Interviewer: This site on the ribosomal silencing factor RsfS, from Candidatus Hydrogenedentes, mixes greasy side chains with acidic ones. How does a binder cover the former without stranding the latter away from water?

The target sequence is: MSHTAQARADAALLEKARLVAGAVDAKKAKDIKAFDVSGLTLIADMFILCTVTSEPQLKAVTNAAREAVRDAGYAVMRVEGDHRCGWLVLDFGDIILHVFRPQAREFYDLDRLWADAPELELL

The starting 78-residue minibinder is: MKEEVKKRLRQLFQKRIAKEMSENGASLAFGYIYLFNKEDFEEFKEVIKELGFTEEELEELEELFELHNKVIEEFLRR

Modelled complex:
Amino acid sequence: MSHTAQARADAALLEKARLVAGAVDAKKAKDIKAFDVSGLTLIADMFILCTVTSEPQLKAVTNAAREAVRDAGYAVMRVEGDHRCGWLVLDFGDIILHVFRPQAREFYDLDRLWADAPELELL
Amino acid sequence: MKEEVKKRLRQLFQKRIAKEMSENGASLAFGYIYLFNKEDFEEFKEVIKELGFTEEELEELEELFELHNKVIEEFLRR
């Protein structure tokens, strides 16, 4: 069971997801996790979570993710949330990238919130 | 569920979250722990009916609304 991706993931979704994960990884984001949430909610197919430790890193990670998706020819639906609370969201339509400061990652605990969703290995 | 239905429902969700978070002075990120209410569900049903989908697809939508809310409710009650 854990060997199969969610049945509704497709090649384009996985390609975009790997672009996002690769971009944030290249900027040294930590604890990069991906959850296939398509069976639990309508708001997206996948959540990608990562952790940054500084404001410059947050900006680098978000810019890299946005550029990677755009340069590959995929749409960027909505760009940014409010970074002041330590939790920024980039909405790529079917994929939501969540960028956290460490304390916010631990406090909001989306890792536990979506633990019932299958986890995907993107890197 | 068809990709055009998902896209339309996600646009409606984003519009509602933007309104709710703006009215409460909250970060848009908090919209991703939002609980759907009956008004939300009825509006989402209208989108599906407008696009001509079946009773089975409406039942699927209702199930996903309930699962989403169950996940968020468990989190909020910790």
């Amino acid at each position: 069971m854990s060997h199969t991706a969610q049945a509704r993931a497709d090649a384009a979704l996985l390609e975009k997801a790997r672009l996002v994960a690769g971009a944030v990884d290249a900027k040294k984001a930590k604890d990069i996790k991906a959850f296939d949430v398509s069976g639990l909610t309508l708001i997206a197919d996948m959540f990608i979570l990562c952790t940054v430790t500084s404001e410059p890193q947050l900006k680098a990670v978000t810019n890299a993710a946005r550029e990677a998706v755009r340069d590959a020819g995929y749409a960027v639906m909505r760009v940014e949330g409010d970074h002041r609370c330590g939790w920024l969201v980039l909405d790529f339509g079917d994929i939501i990238l969540h960028v956290f400061r460490p304390q916010a990652r631990e406090f909001y605990d989306l890792d536990r919130l979506w633990a019932d969703a299958p986890e995907l290995e993107l890197l | 569920m068809k990709e055009e239905v998902k896209k339309r429902l996600r646009q409606l969700f984003q519009k509602r979250i933007a309104k709710e978070m703006s009215e409460n002075g909250a970060s848009l990120a908090f919209g991703y722990i939002y609980l759907f209410n009956k008004e939300d569900f009825e509006e989402f049903k209208e989108v599906i009916k407008e696009l001509g989908f079946t009773e089975e697809e409406l039942e699927e939508l209702e199930e996903l609304f309930e699962l989403h809310n169950k996940v968020i409710e468990e989190f909020l009650r910790r």

Designer: Initially, binder helix 1 meets the target loop around L42, I43 and D45. Helix 2 lies against the target's strands near W87 and D91, and helix 4 reaches from target L40 to L113. Every structure and outcome here is a computed prediction, with no experimental measurement behind it.

Interviewer: What do the binder mutations Q14K, L35Y and F75Y do?

Designer: Predicted affinity increases greatly. On helix 1, Q14 hydrogen-bonds to target R78 and D91; lysine instead forms a salt bridge with D91 and bonds to the target backbone at I43 and G93. On helix 4, Y75 keeps phenylalanine's packing against target Y108 and L113 and adds a hydrogen bond to Y108's backbone. Binder position 35 makes no lasting contact either way. The new polar contacts plausibly help, though neither is isolated. All three mutations enter the running best.

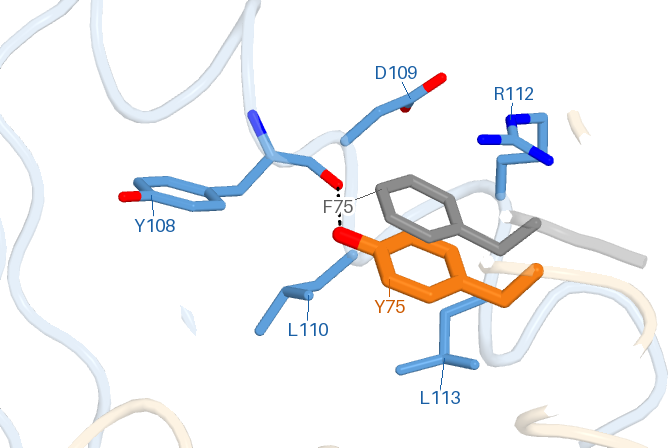
F75Y is shown near target Y108 and L113, with the old side chain gray, the new one orange and target residues blue. Dashes in these pictures mark polar contacts in a single prediction; the text follows the consensus of the predictions, so the two can differ.

Interviewer: On that background, what about R10Q, Y32L and F36S?

Designer: The variant underperforms badly in silico and has no reliable pose. It removes R10's charge beside target D45, Y32's hydroxyl beside target D91, and F36's ring against target L42 and I43. Any of these could matter.

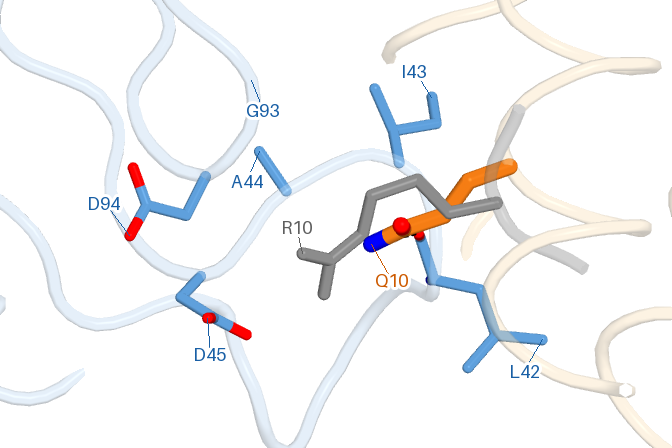
R10Q is shown near target I43, A44 and D45.

Interviewer: And R10K, S27R, L28T and A29N?

Designer: That is far inferior by the score, with no trustworthy placement. Lysine stays positive but may not reproduce arginine's bonds to the target backbone at L42 and I43. Asparagine puts a polar group where A29 meets target W87 and V89.

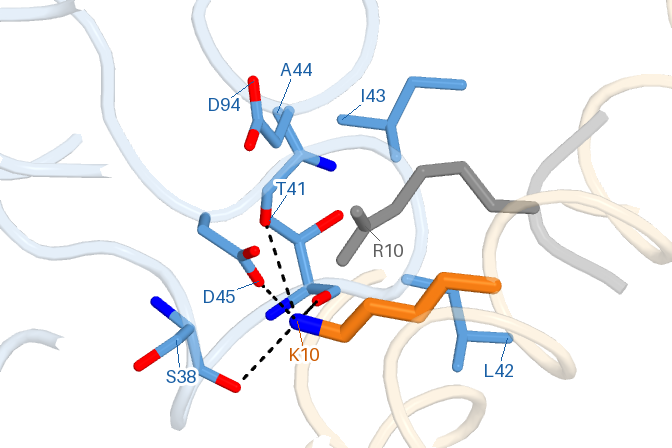
R10K is shown beside target L42, I43 and D45.

Interviewer: How does R10Q fare with the reversions K14Q and Y35L?

Designer: Predicted affinity decreases sharply. The pose is uncertain, but neutral glutamines cannot keep the salt bridges to target D45 and D91, which may leave helix 1 poorly anchored.

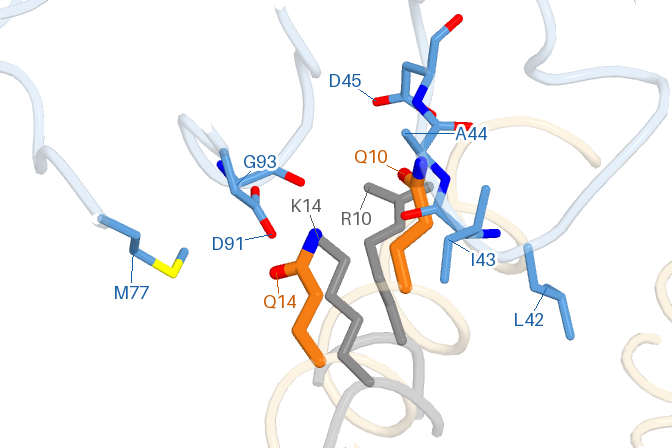
R10Q and K14Q are overlaid on the earlier pose near target D45 and D91.

Interviewer: What of K6S, I72W and R78M?

Designer: They underperform heavily in silico, leaving the binding mode unresolved. Methionine removes a positive charge near target R112. Any benefit may be outweighed by shortening K6, which touches target L42, or enlarging I72, which grazes target L113.

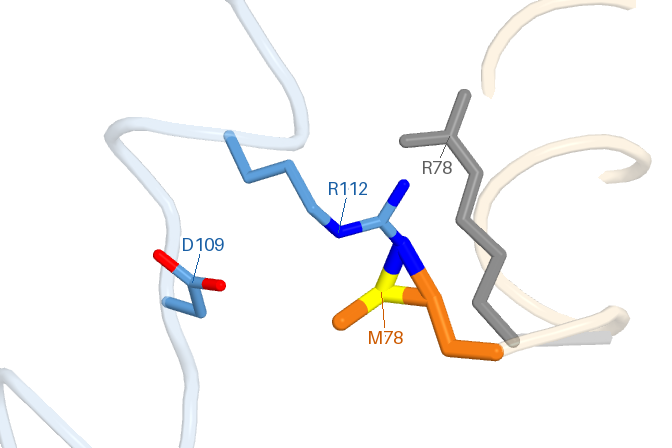
R78M is shown near target D109 and R112.

Interviewer: Suppose the trial is A29M, L61K, L67Y and R78Q?

Designer: It is much inferior by the score and yields no dependable complex. Bulk might disturb A29's fit against target W87 and V89, or L67's against target L40. Lysine also brings charge near the target's hydrophobic L42.

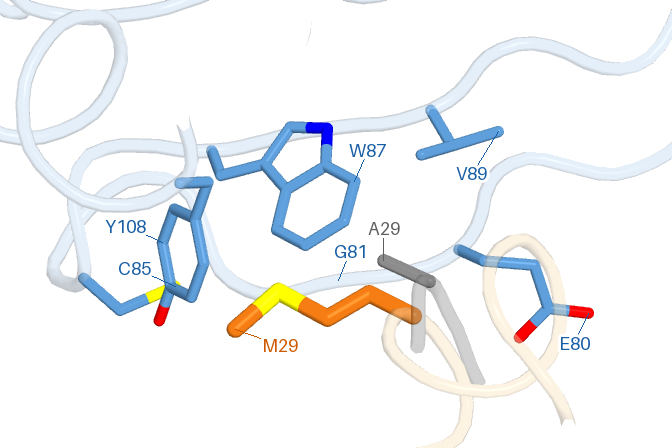
A29M is shown beside target W87 and V89.

Interviewer: What happens with K6M, L28W, A29F and Y75K?

Designer: Predicted affinity decreases steeply, and the new contacts cannot be assigned. Lysine gives up Y75's ring and hydroxyl at target Y108, while two large aromatics may crowd helix 2 near target E80 and W87.

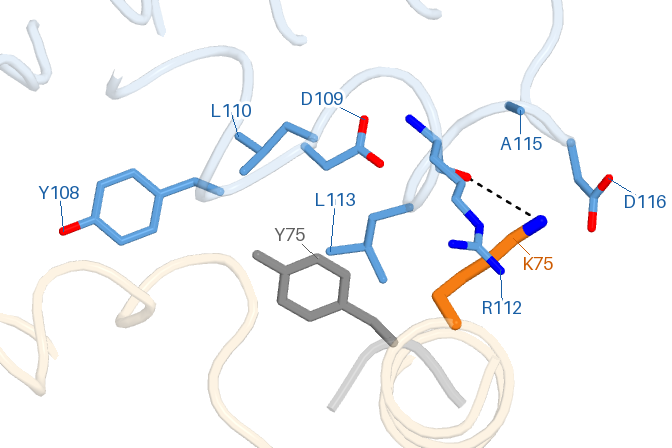
Y75K is shown near target Y108 and L113.

Interviewer: And L9E, F36M and L64I?

Designer: The design is far inferior by the score, without a settled pose. All three original side chains lie by target L42, although L9 only brushes it. Adding an acid while reshaping this greasy patch may be costly.

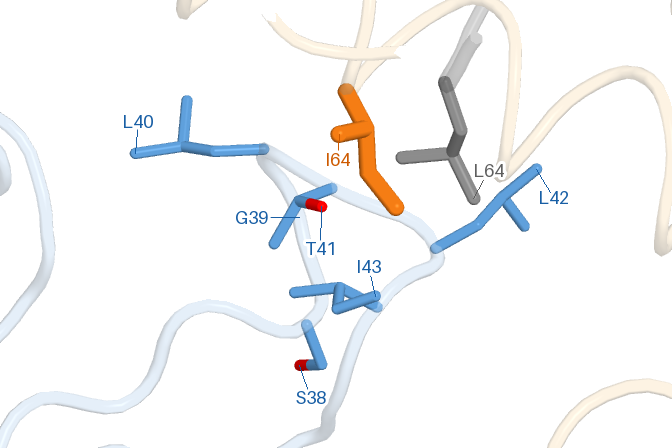
L64I is overlaid on the earlier pose near target G39, L40 and L42.

Interviewer: How about R10Q, Q11M, L64I and V71L?

Designer: It underperforms in silico. Q10 hydrogen-bonds to target D45 but lacks arginine's salt bridge and backbone bonds, a possible cause. M11 only skims target M77, where glutamine packs. I64 trades target G39 for T41, and L71 trades target L113 for L40.

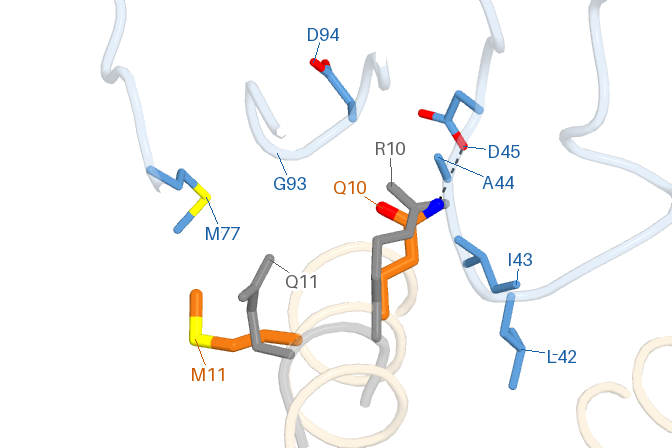
R10Q and Q11M are shown near target A44, D45 and M77.

Interviewer: What do K14R, Y32F and I33V give?

Designer: A large decrease in predicted affinity. R14 keeps lysine's polar contacts but stops packing against target I43. F32 cannot hydrogen-bond to target D91. I33 covers target W87, L110 and L113, whereas the shorter valine scarcely reaches W87. These losses may add up.

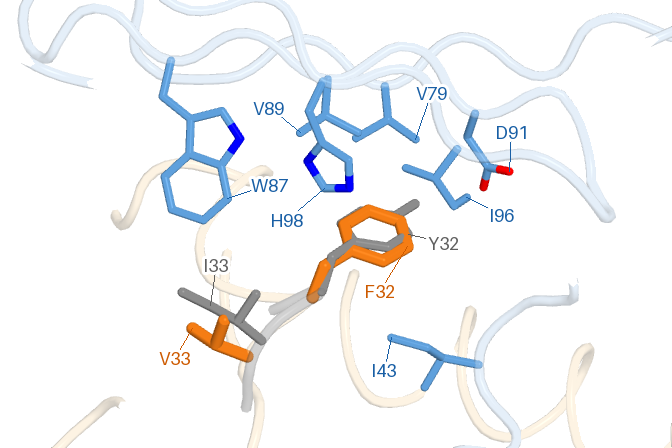
Y32F and I33V are shown with target W87, V89 and D91.

Interviewer: Consider R10Y, F13V, F65M and H68T.

Designer: That set underperforms severely in silico, with no credible docking. Tyrosine cannot form R10's salt bridge to target D45, and threonine may be too short for H68's hydrogen bond to target T41. Both phenylalanines being replaced touch target L42 only lightly.

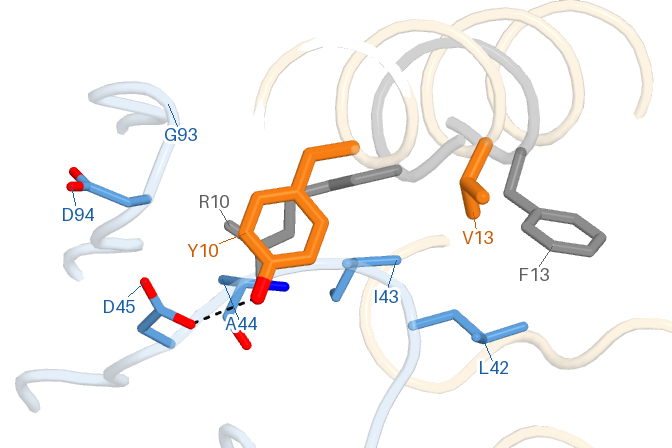
R10Y and F13V are shown near target L42, I43 and D45.

Interviewer: And L9F, Y32F, F36V and L64F?

Designer: They are markedly inferior by the score. F9 packs more against target L42, but V36 loses its hold on target L42 and I43, and F64 loses target G39 and L40. F32 again lacks the bond to target D91. Poorer coverage of the loop may contribute.

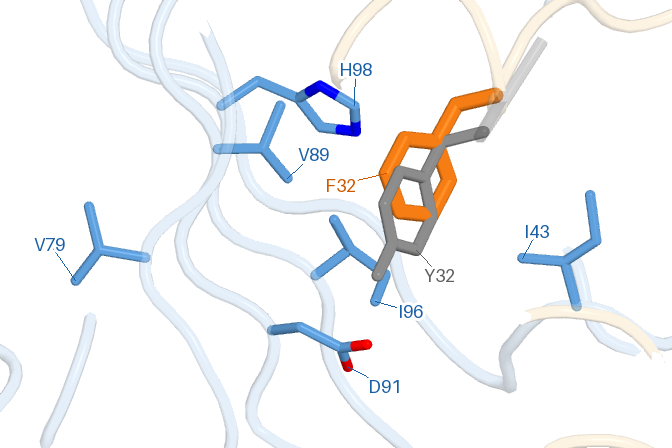
Y32F is shown among target V89, D91 and I96.

Interviewer: What follows from K14R, L28G, F30R and L61H?

Designer: Predicted affinity decreases greatly, and no clear pose emerges. K14 pairs with target D91, as arginine also can, and the other three make only glancing contacts, so the interface explains little. Glycine might destabilize helix 2.

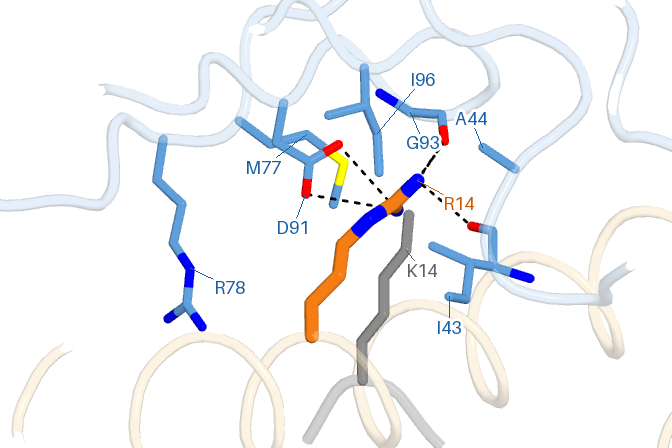
K14R is shown near target I43, D91 and G93.

Interviewer: How do A29S, I33P, F36S and Y75F compare?

Designer: They strongly underperform the running best in silico, with the geometry unresolved. Proline may distort helix 2 where I33 meets target W87. Also gone are F36's ring at target L42 and Y75's hydroxyl at target Y108.

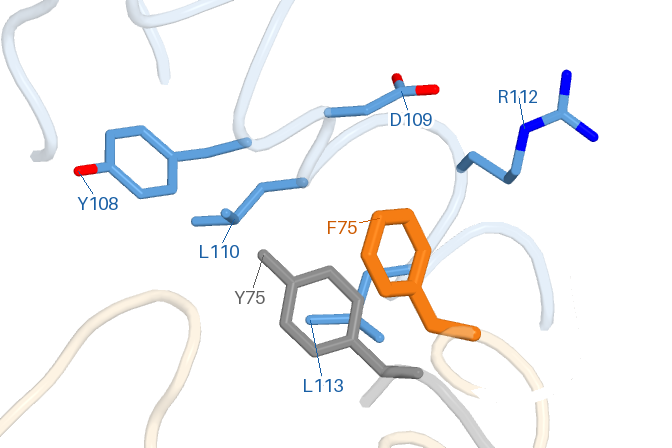
Y75F is shown beside target Y108 and L113.

Interviewer: What about K6R, R10Q, L64I and V71K?

Designer: This combination is far superior by the score and becomes the running best. Where K6 rests against target L42, R6 forms a salt bridge with target D45, to which Q10 hydrogen-bonds. I64 adds target T41 to leucine's contacts. K71 retains valine's packing on target L113 and W114, bonds to L113's backbone and pairs with target D116. Binder Y32, meanwhile, loses its hydrogen bond to target D91 and gains packing on target F47.

R10Q and L64I also occur together in a losing trial, which points toward R6 and K71 without separating them. R6 may take over R10's charge pairing, while lysine's long chain suits a greasy patch with an acid beyond it.

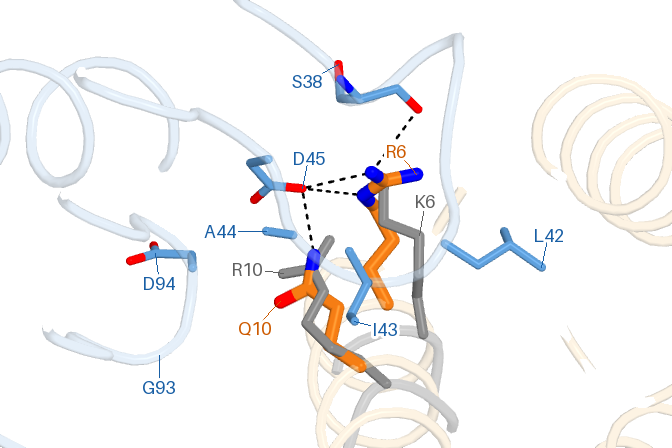
R10Q and K6R are shown near target I43, A44 and D45.

Interviewer: From there, what do F13W, A29M, Y32M and F36K do?

Designer: Predicted affinity decreases substantially. M32 keeps target I43 and I96 but loses tyrosine's contacts with target F47, V89 and H98. K36 lets go of target L42 and I43. W13 still meets target L42 and M29 reaches more of the target than alanine, apparently without compensating.

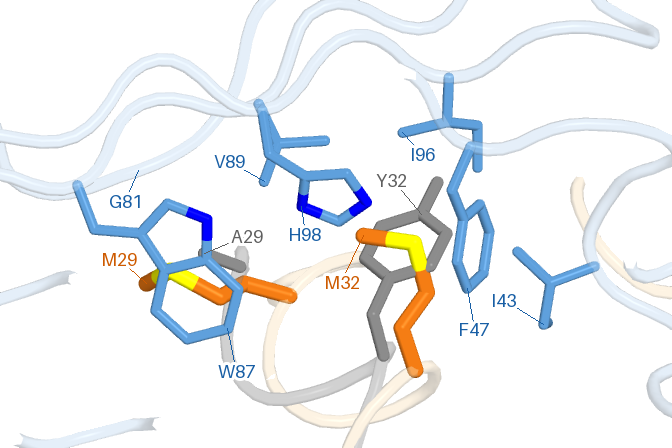
Y32M and A29M are shown with target F47, W87, V89 and I96.

Interviewer: And R6K, A29S, I33P and L67F?

Designer: The result is far inferior by the score and cannot be placed reliably. A29 and I33 both rest on target W87, so a polar serine and a helix-breaking proline are plausible culprits. R6's pairing with target D45 and L67's packing on target L40 could also suffer.

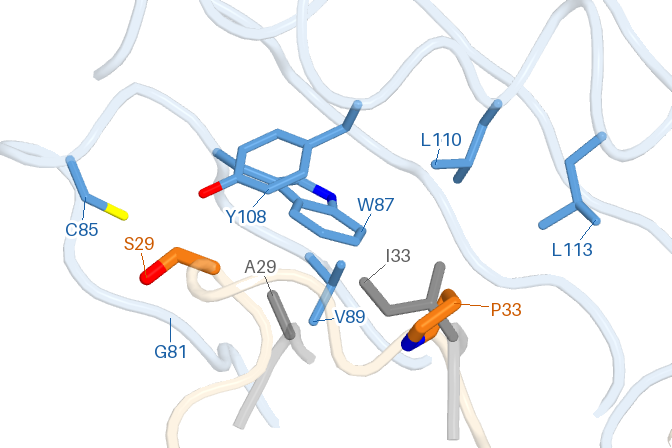
A29S and I33P are overlaid on the earlier pose near target W87 and V89.

Interviewer: What of R6M, Q10H, F13L and F65W?

Designer: They underperform by a wide margin in silico. M6 loses the salt bridge to target D45, and H10 keeps glutamine's packing without its hydrogen bond to that acid. L13 adds target I43, but W65 hardly reaches target L42, and binder F36 loses both. Leaving target D45 without these partners may explain part of the drop.

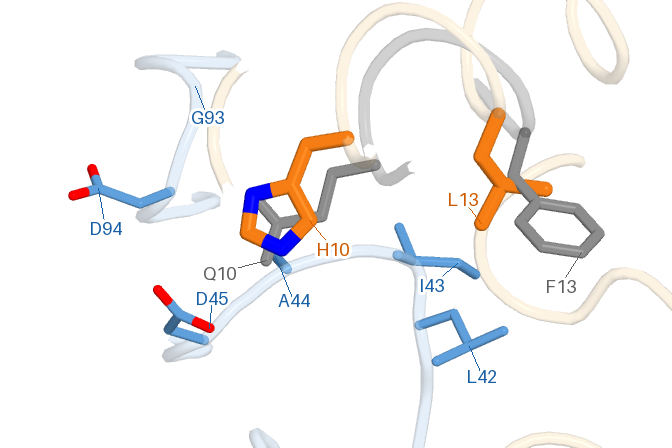
Q10H and F13L are shown near target L42, I43 and D45.

Interviewer: Which design is best overall?

Designer: The one carrying K6R, R10Q, Q14K, L35Y, L64I, V71K and F75Y. It far outperforms the start in silico, with a confidently predicted interface.

Its sequence is: MKEEVRKRLQQLFKKRIAKEMSENGASLAFGYIYYFNKEDFEEFKEVIKELGFTEEELEELEEIFELHNKKIEEYLRR

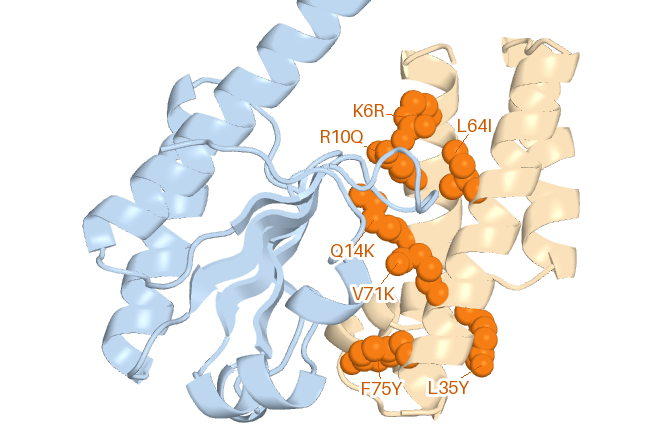
The final complex is shown with the target pale blue, the binder pale orange and side chains that differ from the start as orange spheres.

Interviewer: So what does this target want from a binder?

Designer: The predictions favor hydrophobic packing bordered by long, positive side chains. Binder R6, K14 and K71 pair with target D45, D91 and D116, respectively, and Q10 adds a hydrogen bond to D45.

For packing, they favor tyrosine at binder position 32 over the target's strands, small A29 and branched I33 against target W87, and aromatic F36 against target L42 and I43. Along helix 4, aliphatic I64 and L67 cover target L40, H68 hydrogen-bonds to target T41, and Y75 offers target Y108 both a ring and a hydroxyl.

They disfavor designs that leave target D45 without a positive partner, replace binder Y32 or F36, enlarge binder A29, or put proline in helix 2. Because every trial combines mutations, each of these preferences remains an inference.